Designing a minibinder against a bacterial adenylyltransferase

The target is a probable nicotinate-nucleotide adenylyltransferase from Bacillota: MKLGILGATFDPVHKAHLQMAKYALDYCEYVLLTPCTKPPHKDHDSITEDSTRYMLLCLALDGYERLIASDIELKRETTTYTIDTLRQVKEEYPAFDEIVYIIGADTLFQLTTWKEHEEVFKLCSFLVFEREGFTRKQIHERIDILKKDYNANIIFDIRSVSEISSSVIRKAIVEGDDSIEWMLDKRVYRYIKENGIYK

The starting binder has 86 residues: MSKKMSKKEKKKKKLKDRINSLKNALDVLEDLKNKPIRFIEKYKDDEEMRNHPIYKNKVRQAKRLDEMIKDTEKELKKVEKELKKV

A model of the two together, with the target as the first chain:
């Protein structure tokens, strides 16, 4: 069995995250969505910023039985490295013999900056989605280099993913701009609006 | 508010807004917890499902959501006590 991992801040989770996770189900039986720890940004809230991101992720994934909100990276008190997540997932999910790490094309060009990246290439394959700023030719050429230099296993899925950014969403919310509603699960958007999240 | 509030009135409003936010969070957390709980109860006697990664994850989710509820309830009580002092 193959297990997908989609790591992001999910600050907040948005429809591009959901699209990538859903498309990844063509390659994996299940996908873990793993919010990373984020430095505290705001005053005291009953739910920490990590807990709020996890809760909103649970809301967005409700009804998708093969997409799983996982707090595996939220239990760490220090910087989360992908290599640590991969080792923990292999230990906790021994029924899965393959891990597929899901990334956008921008991350594909940053993989060799990751802690222990040579070991990361041995522990998982990558599923790559096209993102603005990178042509398919650039993506294929980068994949060829990583395969040659590291024996990386990389799959490029050419299906379109919406160009949505959490930072654009957060800025819009601060400015009272409701035009970004379509970018979010409606339960997530409603909770953010009703509770003044990101204001 | 059309009229500028005193420092004490601003503190009361902030605490009341905090209480409302905490209550809303509890409502969402309770609803989110019910679904993994029902899944666990439905399959608790199914040996194949109990060993399945999805079942194990539902147990993990239920535990985390329960911890978040307890933390939120504790904070709510704290903020309610603080409001009474103002």
């Amino acid at each position: 069995m193959k297990l997908g991992i989609l790591g992001a801040t999910f600050d907040p989770v948005h429809k591009a995250h959901l699209q990538m996770a859903k498309y990844a189900l063509d390659y994996c039986e299940y996908v873990l969505l793993t919010p990373c720890t984020k430095p505290p940004h705001k005053d005291h809230d009953s739910i920490t910023e990590d807990s709020t991101r996890y809760m909103l992720l649970c809301l967005a994934l409700d009804g998708y039985e093969r997409l799983i909100a996982s707090d595996i990276e939220l239990k760490r008190e220090t910087t989360t490295y992908t290599i640590d997540t991969l080792r923990q997932v292999k230990e906790e999910y021994p029924a899965f013999d393959e891990i597929v790490y899901i990334i956008g094309a921008d991350t594909l060009f940053q993989l060799t900056t990751w802690k222990e990246h040579e070991e990361v290439f041995k522990l998982c394959s990558f599923l790559v989605f096209e993102r603005e700023g990178f042509t398919r030719k650039q993506i294929h050429e980068r994949i060829d280099i990583l395969k040659k230099d590291y024996n990386a296993n990389i799959i490029f899925d050419i299906r379109s993913v919406s160009e949505i950014s959490s930072s654009v969403i957060r800025k819009a919310i601060v400015e009272g701009d409701d035009s970004i509603e379509w970018m979010l699960d409606k339960r997530v958007y409603r909770y953010i609006k009703e509770n003044g999240i990101y204001k | 508010m059309s009229k500028k509030m005193s420092k004490k009135e601003k503190k009361k409003k902030k605490l009341k807004d905090r209480i409302n936010s905490l209550k809303n969070a509890l409502d969402v957390l309770e609803d989110l917890k019910n679904k993994p709980i029902r899944f666990i109860e439905k399959y608790k006697d199914d040996e194949e499902m109990r060993n399945h990664p999805i079942y194990k994850n539902k147990v993990r989710q239920a535990k985390r959501l329960d911890e978040m509820i307890k933390d939120t309830e504790k904070e709510l009580k704290k903020v309610e006590k603080e409001l009474k002092k103002v």

The site centres on a target helix bearing Y54, M55, C58 and L59. Around it lie the target's H44 to I47 loop, a largely nonpolar patch including Y30, I68 and F96, and acidic residues such as D71 and E92. The binder meets this surface mainly with helices 1 and 3. All structures and binding effects here are computed rather than measured, and may be mistaken.

1. What happens when the starting binder takes L32P, R60Y, M68A and E75D? Its L32 rests on target C58 and L59, R60 forms salt bridges with target D71 and E92, M68 touches target S51 and Y54, and E75 meets target S46. Prediction: The variant is a far poorer predicted binder, with no reliable placement on the target. Proline may disrupt helix 1, and tyrosine cannot form salt bridges, but the four effects cannot be separated.

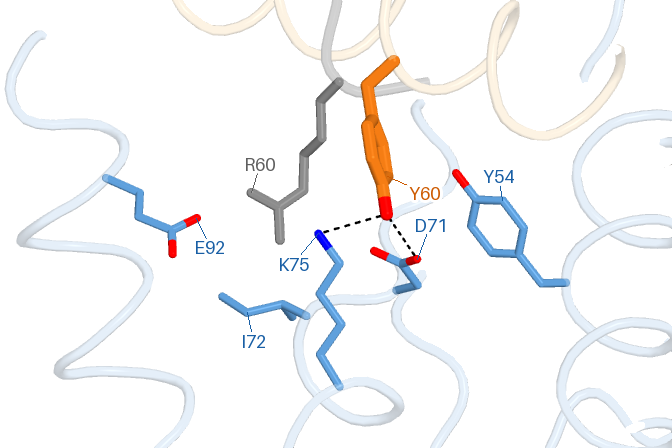
R60Y is shown with the old side chain in gray, the new one in orange, and target residues including D71, K75 and E92 in blue. The close-ups each come from a single predicted structure, whose polar contacts are dashed; some don't hold up in repeat predictions, and the text doesn't count them.

2. How about R18N, V28H and L29F? Binder R18 grazes target H44, D45 and S46, V28 sits against target M55, L59 and Y191, and L29 also touches M55. Prediction: This set greatly underperforms the starting design in silico, and its bound position is uncertain. A polar histidine and a bulky phenylalanine may fit poorly around target M55.

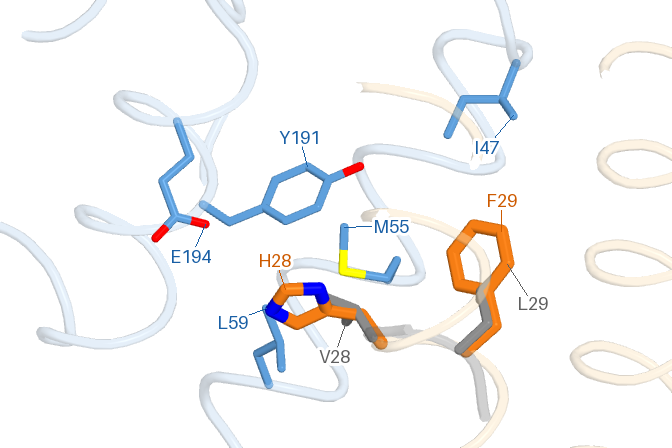
V28H and L29F appear with target M55, L59 and Y191.

3. What does P53F do alone? Binder P53, at the start of helix 3, touches only target F96. Prediction: The change is predicted to be very helpful and gives the best design so far. F53 reaches target L3, Y30, L32, I68, Y93 and F96, although binder K35 loses its packing against target D62. The ring probably buries a hydrophobic patch that proline leaves mostly uncovered.

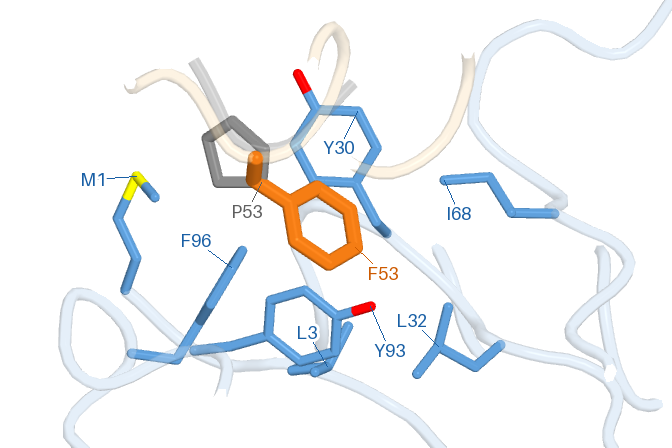
P53F is shown among target L3, Y30, L32, I68, Y93 and F96.

4. With F53 in place, what follows from N24G, K35Q, D71L and E75R? Binder N24 hydrogen-bonds to target N195, and K35 pairs with target D62. The binder's D71 brushes target S46, on which its E75 rests. Prediction: Together they are predicted to be very harmful. R75 gains a salt bridge to target E49, but Q35 holds D62 by only a hydrogen bond, and G24 loses N195, which bonds to binder S21 instead. The lost charge pair and glycine's tendency to loosen helices may outweigh the gains.

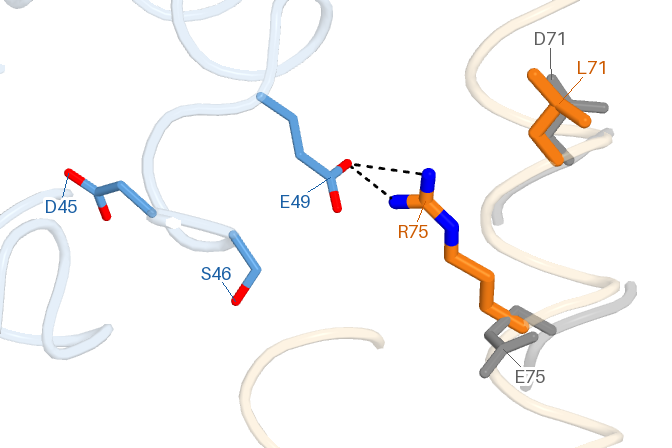
E75R and D71L appear with target D45, S46 and E49.

5. Do the nonpolar exchanges L32F, F53M and L65V matter? Binder L32 lies on target C58 and L59, F53 covers the hydrophobic patch, and L65 just reaches target Y54. Prediction: The variant falls far below the best design so far in silico, with no dependable bound structure. Since all three positions stay hydrophobic, shape is a likely cause.

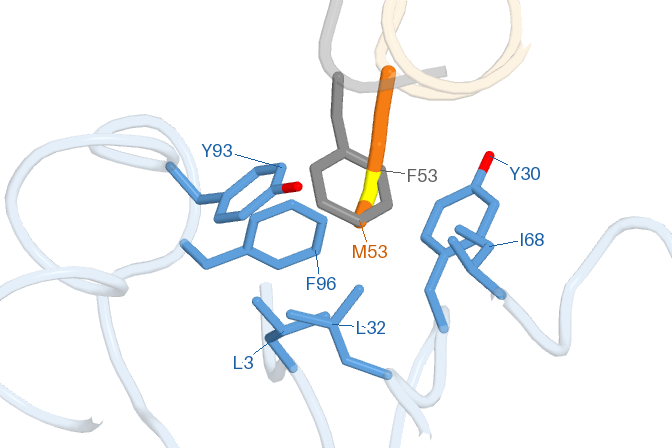
F53M is shown with target Y30, I68, Y93 and F96.

6. What comes of L32N, Q61E and E75L? Binder L32 contacts target C58 and L59, Q61 hydrogen-bonds to the backbone of target A69, and E75 touches target S46. Prediction: A much poorer predicted binder results. N32 bonds to the backbone of target M55 but leaves L59, as does binder V28. E61 loses the A69 bond, while L75 touches target D45 and S46. Uncovering L59 and placing a charge beside nonpolar surface could both be costly.

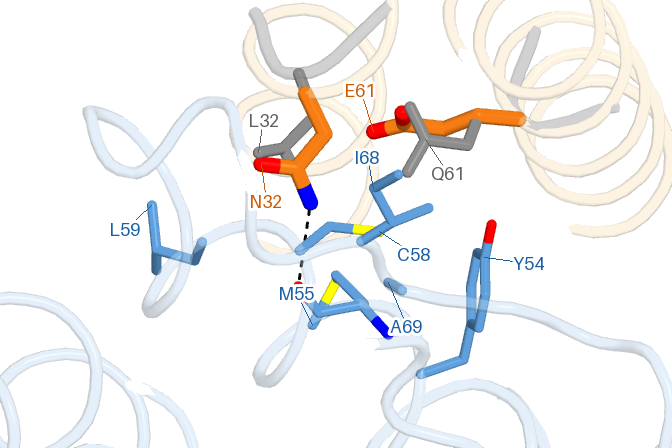
L32N and Q61E appear with target M55, C58, L59 and A69.

7. How does the binder respond to F53H, Q61E, R64Y and D71E? Its F53 occupies the hydrophobic patch, Q61 bonds to target A69, and D71 grazes target S46. Its R64 lies along target Y54 and L74 and pairs with the target's D71. Prediction: It underperforms severely in silico, and no trustworthy pose emerges. A more polar ring at 53 and the removal of arginine's charge are plausible contributors.

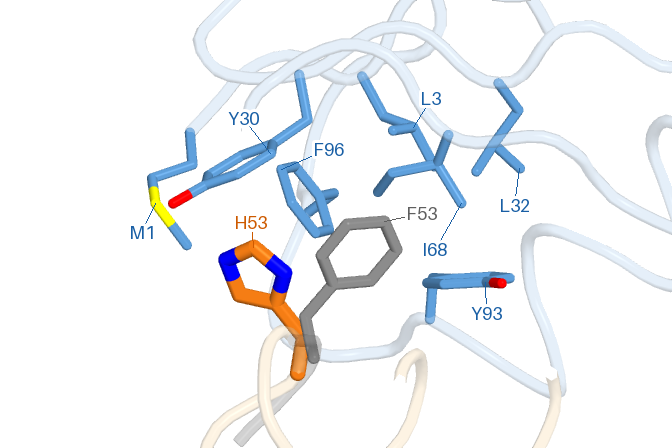
F53H is shown with target L3, Y30, Y93 and F96.

8. Where do R18Y, N24G, F53L and E75L lead? In that order, the old residues contact the target's D45, N195, hydrophobic patch and S46. Prediction: The combination is predicted to be strongly harmful. Y18 gains a bond to the backbone of target D45, and L75 touches D45 and S46. However, G24 has no lasting partner, and L53 misses target L32 and I68. Thinner coverage of the patch and a glycine within helix 1 may explain the drop.

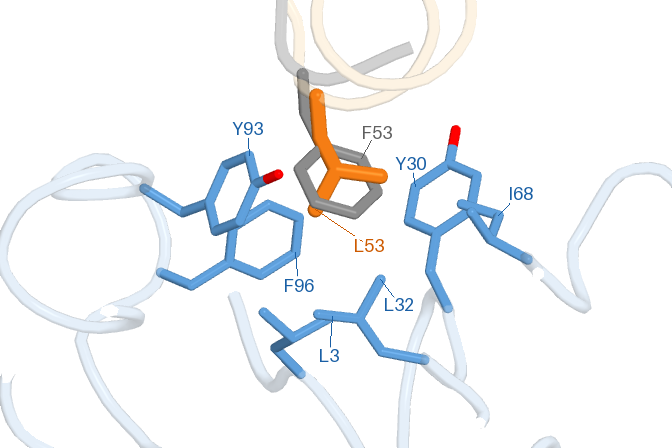
F53L appears with target Y30, L32, I68 and F96.

9. What is the effect of H52W, I54V and Q61I? Binder H52 skims target Y30, I54 rests on it, and Q61 bonds to the backbone of target A69. Prediction: The variant outperforms the best design so far in silico, and all three changes carry forward. W52 and V54 meet Y30 much as before, while I61 gives up the bond and only brushes target Y54, I68 and A69. Elsewhere, binder R18 bonds to the backbone of target H44, and binder L22 touches target S46. These contacts do not clearly explain the gain.

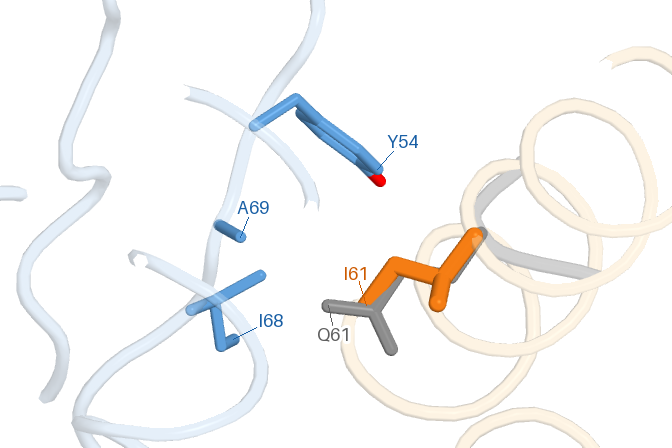
Q61I is shown with target Y54, I68 and A69.

10. What if R64D reverses a single charge? Binder R64 lies against target Y54, D71 and L74, forming a salt bridge with D71. Prediction: This one change is predicted to be very harmful. D64 hydrogen-bonds to Y54 and pairs with target K75, but it loses L74 and sits near the negative D71. Repulsion and a shorter reach probably cost more than the new bonds return.

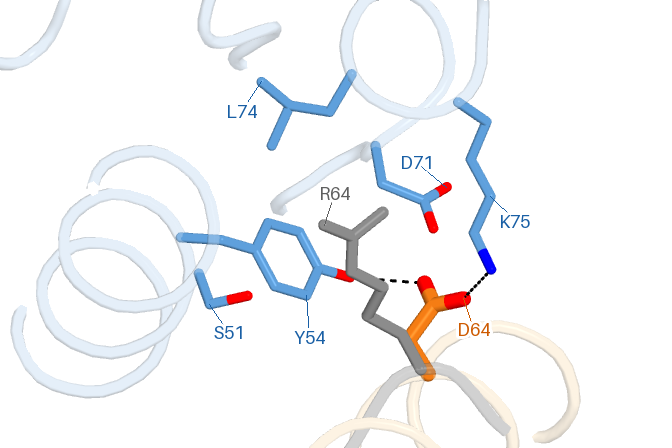
R64D appears with target Y54, D71, L74 and K75.

11. How do L29S, K35Y, F53W and R60T fare? Binder L29 touches target M55 and F53 fills the patch, while K35 pairs with target D62 and R60 with target D71 and E92. Prediction: They make a far poorer predicted binder that cannot be placed with confidence. Tryptophan might be too large for the patch, but removing two positive charges and a leucine could matter as much.

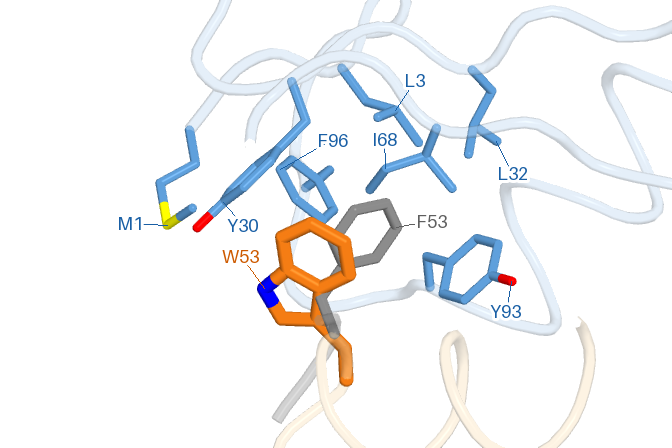
F53W, laid onto the earlier design's pose, is shown with target Y30, I68, Y93 and F96.

12. What about L22I, V28A, L32I and L65M? Binder L22 touches target S46, V28 and L32 together cover target M55, C58, L59 and Y191, and L65 grazes target Y54. Prediction: The variant underperforms in silico. I32 adds M55, and M65 settles on Y54 as binder M68 leaves it. Yet I22 has no stable contact and A28 keeps only Y191, so alanine may leave a gap over the target helix.

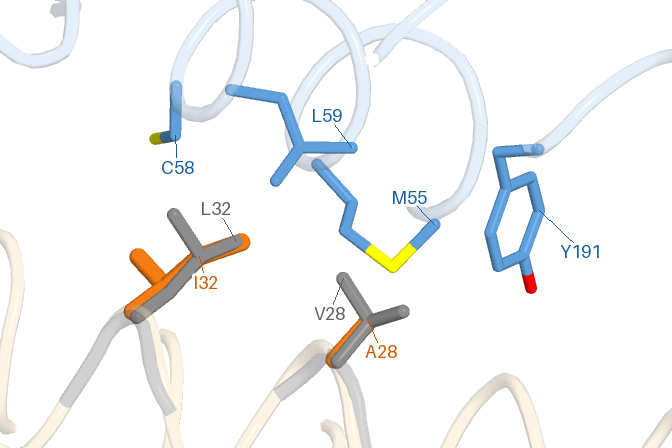
L32I and V28A appear with target M55, C58, L59 and Y191.

13. Does L22F alone make a difference? Binder L22 rests on S46 in the target loop. Prediction: The change is predicted to be harmless but brings no clear benefit, and it is not kept. F22 touches target S46 and I47, and binder A25 also reaches I47, while binder K58 loses a salt bridge to target E65. The gains and the loss may cancel.

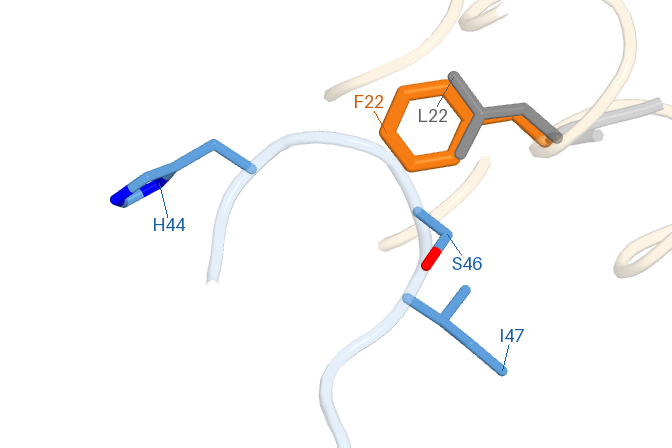
L22F is shown with target H44, S46 and I47.

14. What do R18K, R38K, F53T and I61V bring? Binder R18 contacts target H44 and D45, R38 has no regular partner, F53 spans the patch, and I61 skims target Y54, I68 and A69. Prediction: This is a poorer predicted binder. T53 retains only target Y30 and F96, and K18 loses the H44 bond. Binder R60 trades its salt bridges for a hydrogen bond to target Y93. The underfilled patch and lost charge pairs are likely causes, as contacts at 38 and 61 are unchanged.

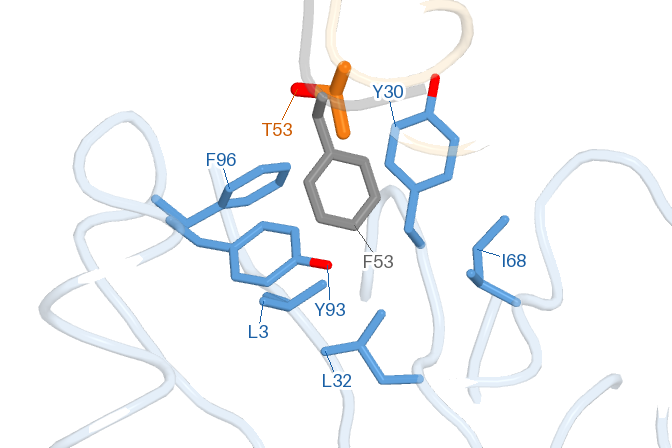
F53T appears with target Y30, I68, Y93 and F96.

15. What happens with L22F, A25F, N57Q and E75L? Binder L22 and E75 touch target S46, and A25 lightly meets target I47, M55 and Y191. Binder N57 rests on target I68 and bonds to Y93. Prediction: The set is predicted to be helpful and becomes the best design so far. F25 spreads over target I47, S51, T52 and M55, F22 and L75 also reach I47, and Q57 keeps the same partners. Binder R18 and K78 gain polar bonds to target D45. Enclosing I47 in nonpolar side chains probably helps, though no single change can be credited.

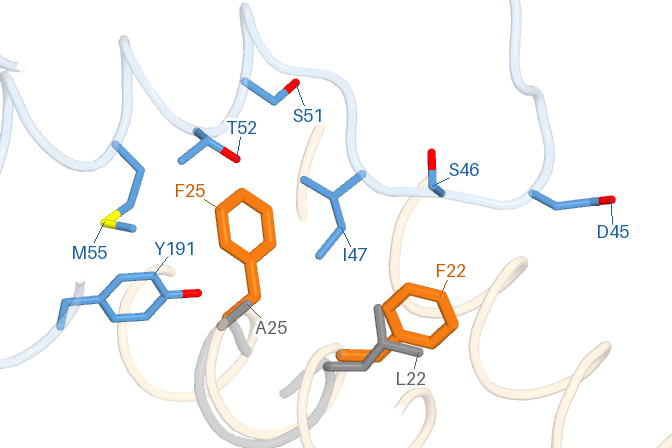
A25F and L22F are shown with target I47, S51, T52 and M55.

16. How does this design take L32Q, F53L, R60L and R64P? Binder L32 covers target M55, C58 and L59, and F53 fills the patch. Both arginines pair with target D71, and R60 with target E92 too. Prediction: It underperforms by a wide margin in silico, leaving its placement unresolved. Lost salt bridges, reduced nonpolar contact and a proline inside helix 3 could all contribute.

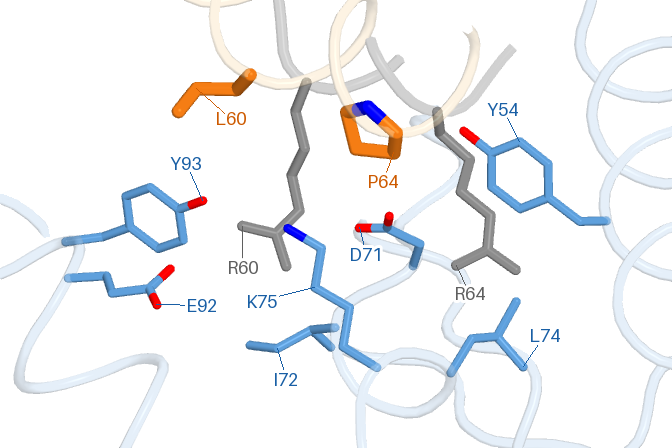
R60L and R64P, laid onto the earlier design's pose, appear with target Y54, D71, L74 and E92.

The best design overall comes from trial 15 and is a far better predicted binder than the start. It carries L22F, A25F, H52W, P53F, I54V, N57Q, Q61I and E75L: MSKKMSKKEKKKKKLKDRINSFKNFLDVLEDLKNKPIRFIEKYKDDEEMRNWFVYKQKVRIAKRLDEMIKDTEKLLKKVEKELKKV

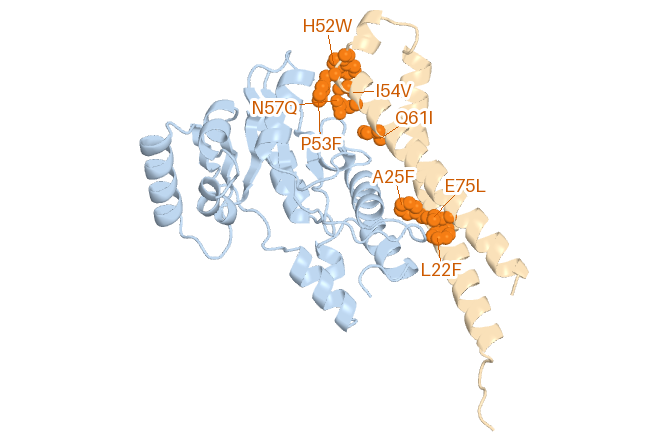
The final complex shows the target in pale blue and the binder in pale orange, with side chains that differ from the start as orange spheres.

What, then, does this target want? The predictions favor phenylalanine at binder position 53, covering the patch around target Y30, I68, Y93 and F96, and arginine at 64, facing target D71. Both preferences have support from single changes. Grouped changes suggest keeping binder R60 and K35 opposite the target's acidic residues, N24 opposite target N195, and aliphatic side chains at 28, 29 and 32 over target M55, C58 and L59. They also favor large nonpolar residues at 22, 25 and 75 together, around target I47.

The predictions disfavor a negative charge at binder position 64. With less certainty about individual causes, they also disfavor replacing F53, putting polar residues at 28, 29 or 32, and introducing proline or glycine within the contacting helices. An added hydrogen bond or salt bridge is not expected to make up for losing these anchors.